User: The target is the ATP synthase epsilon chain from Actinomycetota.

Target sequence: MATPFRVDVVSPDATVWSGDAEMVVANTPEGQLGIMANHEPLMATLRTGAVVVKGADGRTAVIGVNGGFLQVVDNRVTLLTDRAEISESDDRTVAAKLAETLEADEQEHAAESASSPGGGDAERE

Starting nanobody: QVQLVESGGGLVQPGGSLRLSCAASGSISRIYIMGWYRQAPGEQRESVASMNERGLTIYADSVKGRFTISRDNAKNTVALQMNSLKPEDTAVYYCHAIIAAGGRIGQYWGQGTQVTVSS

This is the structural model for those sequences.
């Protein structure tokens, strides 16, 4: 009988999702990572994509994230991300598409800020 | 813009102690994780200790029982008390943080401070 562990999804403004889980599957630059109860302490970078949470209640939450960080400590998993979209669908393709949309939107926003033409002159670093 | 500034490095004999300190400055909304990494010449940078907002800590096995991390959230500082230092602790130590600034979460690094443990 697996002991559930706590999962929190946190954005800069708020905790956007929380639940008790039996398993979390996330994507890192080094590959796919599965986390179960009492996992050893871990800190990892998240790739844009779907994070799948198999809840202790038998339901699956699919959370699209636009990158970020994952920490495991003391039987608690925290996902830190700029934006997250929660999908109650089991369709991982939909969640992955949502995450790609978040990443594209973030890149477009950052590019607009960085590409301001006023600063292209004397203040290079 | 967020900056991390370290202090407290130096030369110490084996068995000695040092205390590293790091302050985060800039337009910071929230600091989720602060901690320390180190890198010896020719080695990859490795995690030494970190602490999240709840005060939960992670230590590298090689430093457990000898190093203690602490945070002062009001001052956005983290410190690393290093006791019973060994030659293998010689490295550049970097402050590290996961910070929300300008509506974005990112990781930030300090410039590094040299710690040398030698007879």
């Amino acid at each position: 009988m697996a002991t559930p562990f706590r999962v929190d999804v946190v954005s800069p403004d708020a905790t956007v999702w929380s639940g008790d889980a039996e398993m979390v599957v996330a994507n890192t630059p080094e590959g796919q990572l599965g986390i179960m109860a009492n996992h050893e302490p871990l800190m990892a970078t998240l790739r844009t994509g779907a994070v799948v949470v198999k809840g202790a209640d038998g339901r699956t939450a699919v959370i699209g994230v636009n990158g970020g960080f994952l920490q495991v400590v003391d039987n608690r998993v925290t996902l830190l991300t700029d934006r997250a979209e929660i999908s109650e669908s089991d369709d991982r393709t939909v969640a992955a598409k949502l995450a790609e949309t978040l990443e594209a939107d973030e890149q477009e926003h950052a590019a607009e800020s960085a590409s301001s033409p006023g600063g292209g002159d004397a203040e290079r670093e | 813009q967020v900056q991390l500034v370290e202090s407290g490095g130096g030369l110490v004999q084996p068995g000695g102690s040092l205390r590293l300190s790091c302050a985060a400055s800039g337009s910071i909304s929230r600091i989720y994780i602060m901690g320390w990494y180190r890198q010896a010449p020719g080695e990859q940078r490795e995690s030494v200790a970190s602490m999240n907002e709840r005060g939960l800590t992670i230590y590298a096995d090689s430093v457990k029982g000898r190093f203690t991390i602490s945070r002062d959230n009001a001052k956005n500082t983290v410190a690393l008390q290093m006791n019973s230092l060994k030659p293998e602790d010689t490295a550049v130590y970097y402050c590290h943080a996961i910070i929300a600034a300008g509506g974005r979460i990112g990781q930030y690094w300090g410039q590094g401070t040299q710690v040398t443990v030698s007879s």

Reply: All structures and binding effects discussed here are computed predictions, not measurements.

User: Numbering sequentially along each chain, what does I33L do to the nanobody?

Reply: It is predicted to weaken binding greatly. In the template, meaning the best design so far, Ile33 of CDR1 rests against the target's Met43 and Gln71. The variant has no reliable pose, so its contacts are unknown. Leucine is similarly hydrophobic but branches farther from the backbone, which suggests that shape matters here.

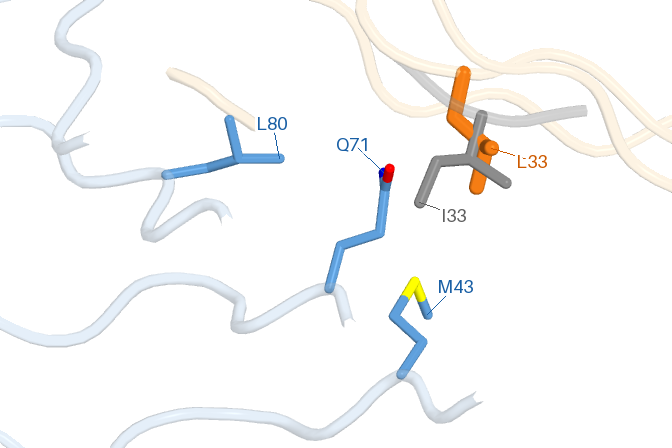
I33L near target Met43, Gln71 and Leu80, with the old side chain gray, the new one orange and target residues blue. Throughout, dashed lines are the polar contacts of just the one model drawn; a bond that most other predictions lack is treated as absent in the text.

User: What about I98S/R104I in CDR3?

Reply: Predicted affinity falls sharply. The binder's Ile98 touches target Met43 and Phe69, while Arg104 forms a salt bridge with target Asp82 and lies against His109. The variant cannot be placed with confidence. Losing either the hydrophobic packing or the charge pair could be responsible.

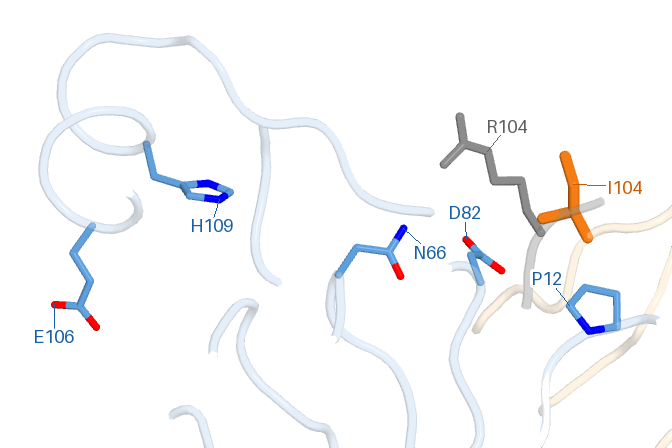
R104I with target Pro12, Asn66, Asp82, Glu106 and His109.

User: How does I98L/I105D compare?

Reply: It ranks lower than the template. Ile105 in CDR3 nestles among target Ser11, Pro12, Phe69, Leu80 and Thr81, and its backbone hydrogen-bonds to Asp82. Aspartate would bring a charge into this largely nonpolar spot, beside another acid. The new pose is uncertain, however, and Leu98 may contribute.

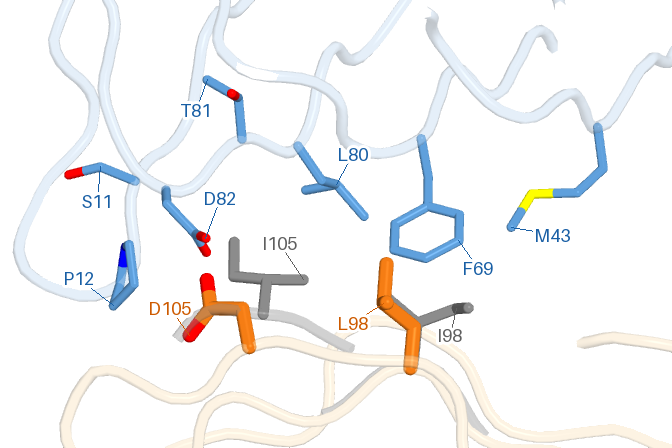
I98L/I105D overlaid on the earlier pose, with target Pro12, Met43, Phe69, Leu80 and Asp82.

User: And I105P/G106L?

Reply: Predicted binding is much reduced, with no dependable pose. Proline restricts the loop and lacks a backbone NH, so it might disturb the hydrogen bond to target Asp82. The binder's Gly106 only grazes target Phe69, but CDR3 may need its small size or flexibility.

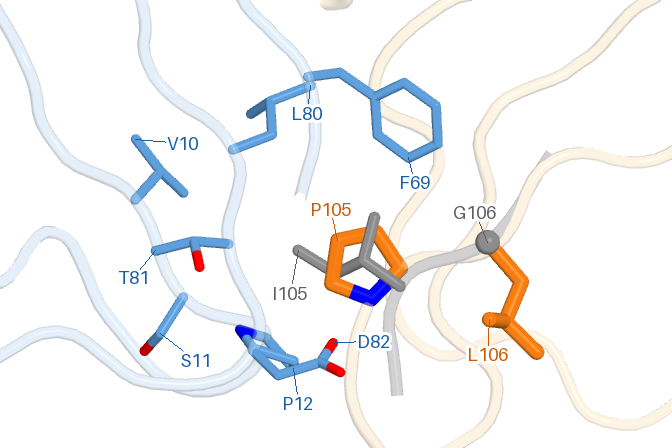
I105P/G106L overlaid on the earlier pose, with target Pro12, Phe69, Leu80 and Asp82.

User: What happens with I33V/G106T?

Reply: The pair is predicted to be very damaging. Valine shortens the side chain that reaches target Met43 and Gln71, and threonine adds a branch where glycine skims Phe69. With the binding geometry unresolved, neither substitution can be singled out.

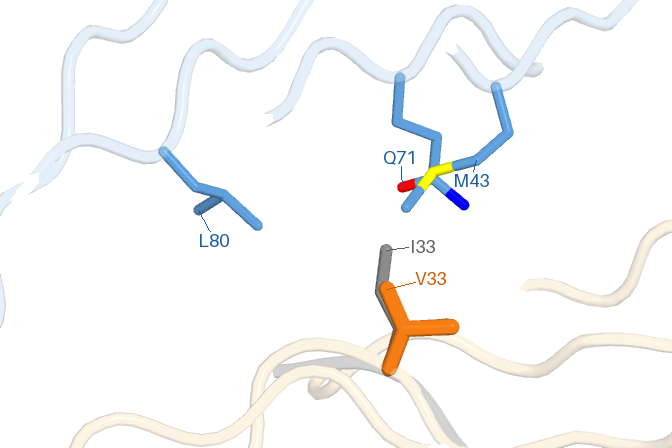
I33V overlaid on the earlier pose, with target Met43, Gln71 and Leu80.

User: How does I105L/G106Y fare?

Reply: Predicted affinity falls, and the new contacts are uncertain. Leucine keeps position 105 hydrophobic but may fit differently between target Pro12 and Leu80. Alternatively, a large ring in place of the neighboring glycine could reshape CDR3.

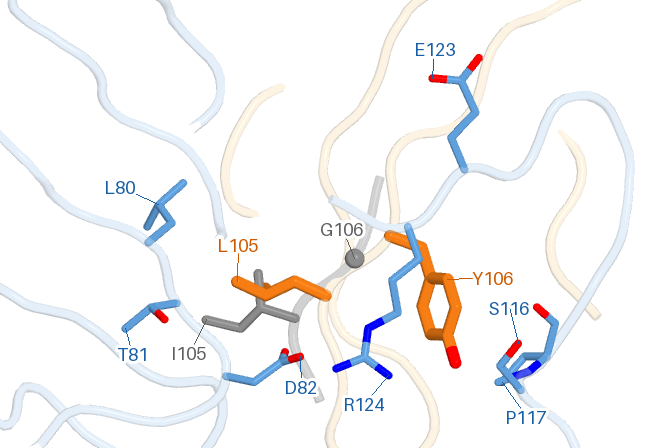
I105L/G106Y with target Leu80, Thr81, Asp82 and Pro117.

User: What does A100F do?

Reply: This variant ranks far lower. Ala100 in CDR3 sets its methyl group against target Pro12. Aromatic rings often stack well on proline, but no convincing pose emerges here, perhaps because there is too little room.

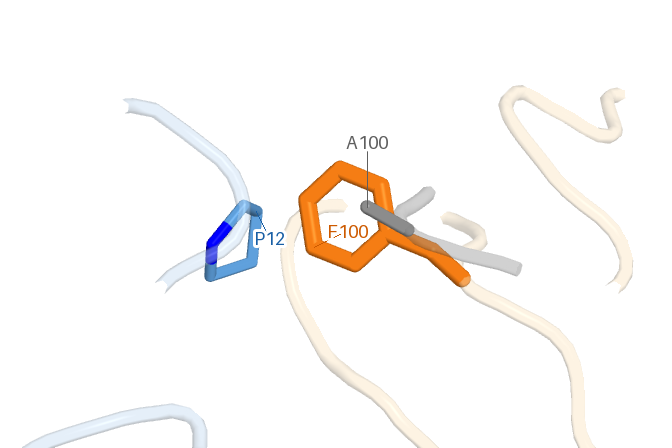
A100F beside target Pro12.

User: What about R104E?

Reply: It is predicted to weaken binding severely. Glutamate cannot keep arginine's salt bridge to target Asp82 and might repel that residue. This is an inference from the template, since the variant's placement is unreliable.

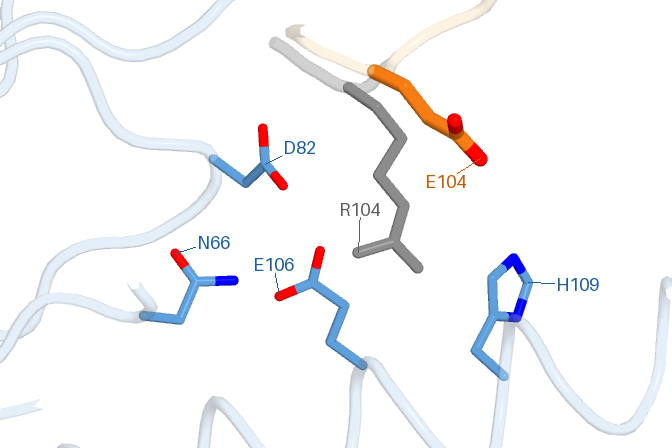
R104E overlaid on the earlier pose, with target Asn66, Asp82, Glu106 and His109.

User: And I33L/R104G?

Reply: Predicted binding is greatly reduced, without a trustworthy pose. Glycine removes the side chain that meets target Asp82 and His109. Because I33L already ranks far lower alone, this variant says little about glycine's own cost.

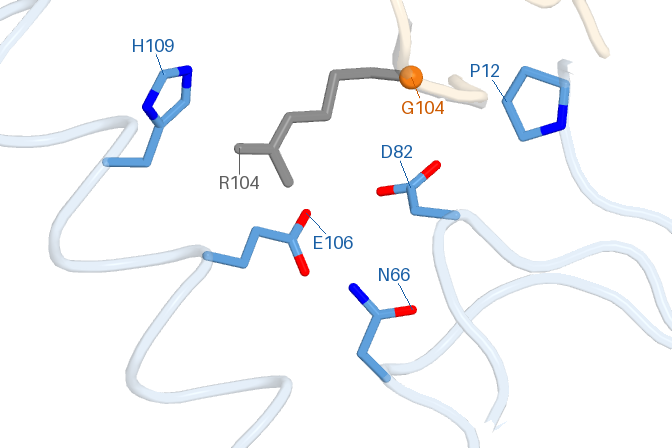
R104G overlaid on the earlier pose, with target Pro12, Asp82 and His109.

User: How does R104Y compare?

Reply: Predicted affinity falls steeply. Tyrosine could in principle lie against target His109 or hydrogen-bond to Asp82, but no reliable structure supports either contact. Bulk and a hydroxyl seem a poor replacement for arginine's positive charge.

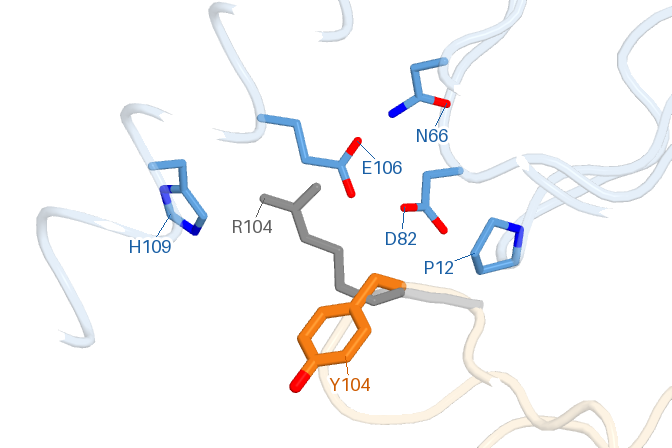
R104Y overlaid on the earlier pose, with target Asp82, Glu106 and His109.

User: What comes of A100M/R104E?

Reply: It ranks far below the template, and its pose is unsettled. Methionine lengthens the small side chain beside target Pro12, while glutamate reverses the charge facing Asp82. R104E alone brings a large predicted loss, and methionine does not rescue it.

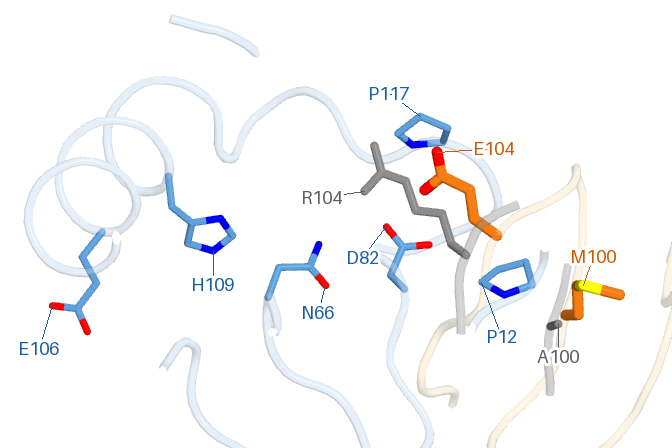
A100M/R104E with target Pro12, Asn66, Asp82 and His109.

User: And R104Y/I105V?

Reply: This is predicted to be highly damaging. Tyrosine gives up the charge pair with target Asp82, and valine offers less surface to the patch around Pro12 and Leu80. The new contacts are unknown, and since R104Y ranks far lower alone, valine's effect remains open.

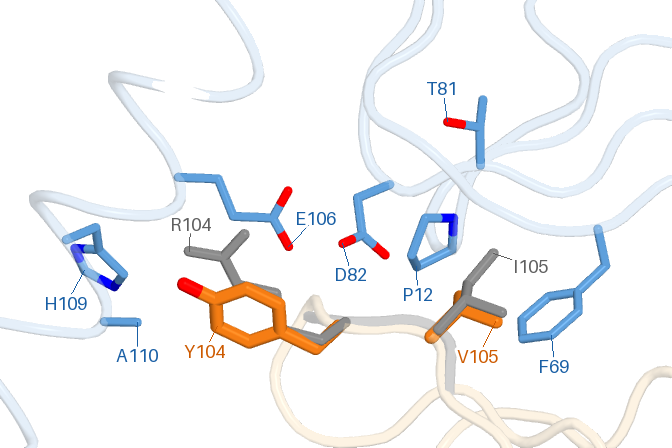
R104Y/I105V overlaid on the earlier pose, with target Pro12, Phe69, Thr81, Asp82 and His109.

User: What does I98V do?

Reply: It is predicted to strengthen binding, and this variant becomes the template. One carbon shorter, Val98 keeps target Phe69 but trades Met43 for Leu80. Elsewhere on the binder, Ile33 and His96 gain contact with Phe69, Ile105 loses it, and Ser50 reaches Met43. The smaller hydrophobic side chain may let its neighbors settle more closely around this nonpolar surface of the target's strands.

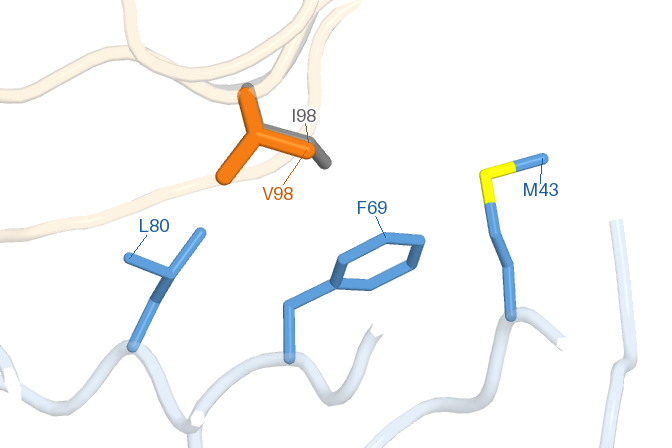
I98V with target Met43, Phe69 and Leu80.

User: How does S50N/R104G fare?

Reply: It ranks far lower than the new template and cannot be positioned reliably. Ser50 in CDR2 sits against target Met43, where the larger asparagine might crowd the interface. Glycine also removes the salt bridge to Asp82, so the two effects cannot be separated.

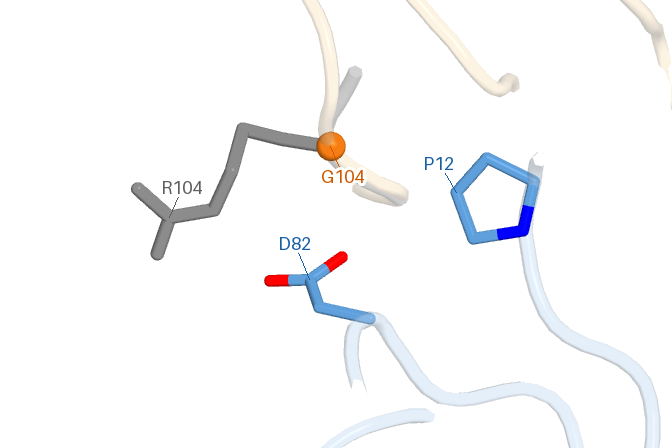
R104G overlaid on the earlier pose, with target Pro12 and Asp82.

User: What about R104A?

Reply: Predicted binding is sharply reduced, again with no clear pose. Alanine removes the pairing with target Asp82 without adding bulk or negative charge. Taken with glutamate and tyrosine, this points to the loss of arginine itself as the shared problem.

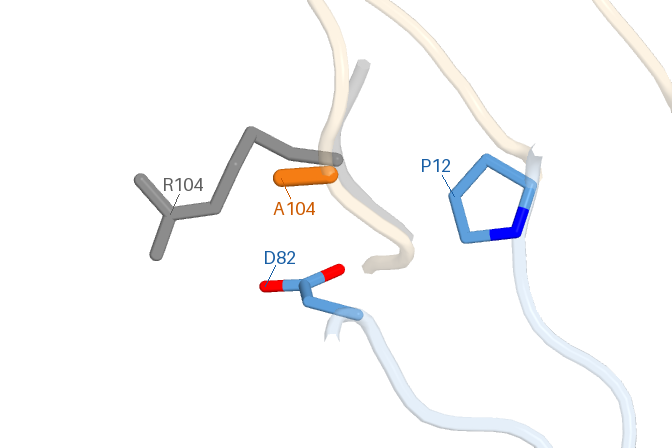
R104A overlaid on the earlier pose, with target Pro12 and Asp82.

User: And I105N?

Reply: Predicted affinity falls a long way. In this template, Ile105 contacts target Ser11, Pro12, Leu80 and Thr81. Asparagine is similar in size, but its amide is costly to bury without hydrogen-bond partners. That is a plausible cause, although the variant's own contacts are unresolved.

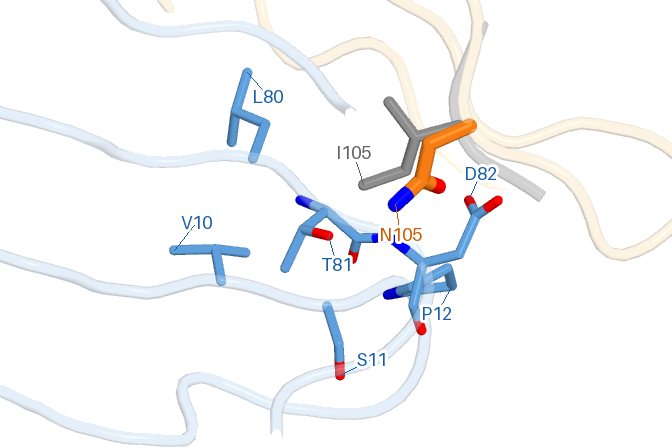
I105N overlaid on the earlier pose, with target Ser11, Pro12, Leu80, Thr81 and Asp82.

User: What happens with R54A/L56E in CDR2?

Reply: Predicted binding is improved, and both substitutions join I98V in the template. The binder's Arg54 sits near target Arg76, positive beside positive, whereas Ala54 makes no consistent contact. Glu56 keeps leucine's contact with target Val73, adds one with Asp74 and forms a salt bridge to Arg76. Better charge matching around Arg76 seems to outweigh placing glutamate near the acidic Asp74, though neither substitution is tested alone.

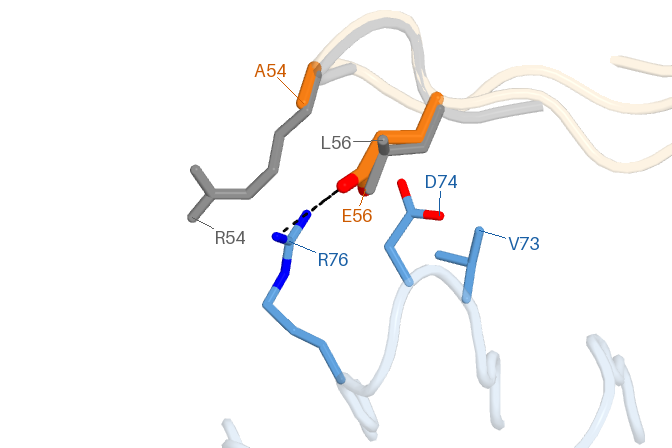
R54A/L56E with the two binders superimposed, beside target Val73, Asp74 and Arg76.

User: What does Q107E do?

Reply: It is predicted to weaken binding, so the template keeps Gln107. This CDR3 glutamine hydrogen-bonds to target Thr45 and leans on Phe69. Glutamate keeps the ring contact but loses the hydrogen bond, possibly because its side chain cannot act as a donor. The binder's Ile33 and His96 also leave Phe69 and Ser50 leaves Met43, while His96 picks up Met43 and Ile105 regains Phe69. Much of the rearrangement seen with I98V is thus reversed.

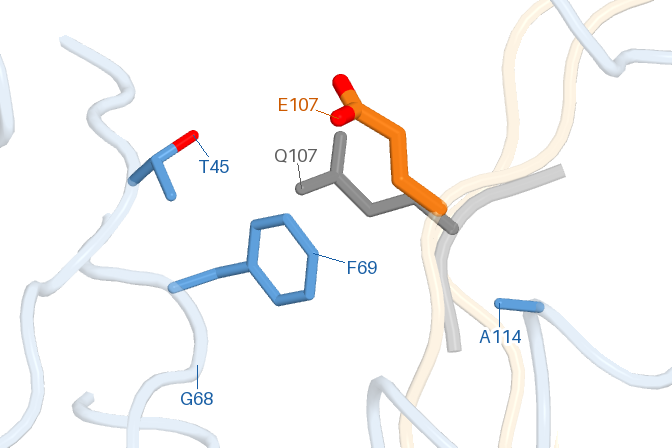
Q107E with target Thr45, Gly68, Phe69 and Ala114.

User: Which design ranks highest overall?

Reply: The one carrying R54A/L56E/I98V ranks far higher than the starting nanobody, with moderate confidence in its predicted interface.

Final sequence: QVQLVESGGGLVQPGGSLRLSCAASGSISRIYIMGWYRQAPGEQRESVASMNEAGETIYADSVKGRFTISRDNAKNTVALQMNSLKPEDTAVYYCHAVIAAGGRIGQYWGQGTQVTVSS

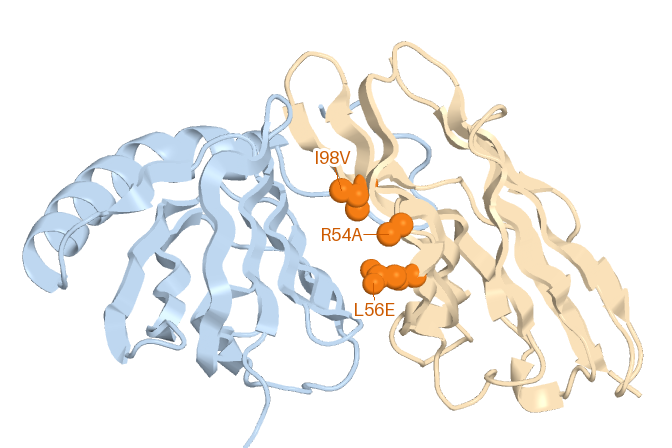
The whole final complex, with the target pale blue, the binder pale orange and the R54A/L56E/I98V side chains as orange spheres.

User: What does this target want from a binder?

Reply: The predictions favor closely fitted hydrophobic side chains against the target's strands: binder Ile33 and Val98 on Phe69, and Ile105 between Pro12 and Leu80. Binder Tyr32, Ser50, Ile58 and His96 add packing, and Asn52 hydrogen-bonds to target Gln71, though no variant isolates their contributions.

Around that patch, they favor complementary polar groups: Arg104 for target Asp82, Gln107 for target Thr45, and the combination of a small neutral residue at 54 with an acid at 56 near target Arg76.

They argue against replacing the binder's Arg104, making 105 polar or 107 acidic, and putting leucine at 33 or a large ring at 100. Keeping Gly106 also looks prudent, although it is only ever changed alongside another residue.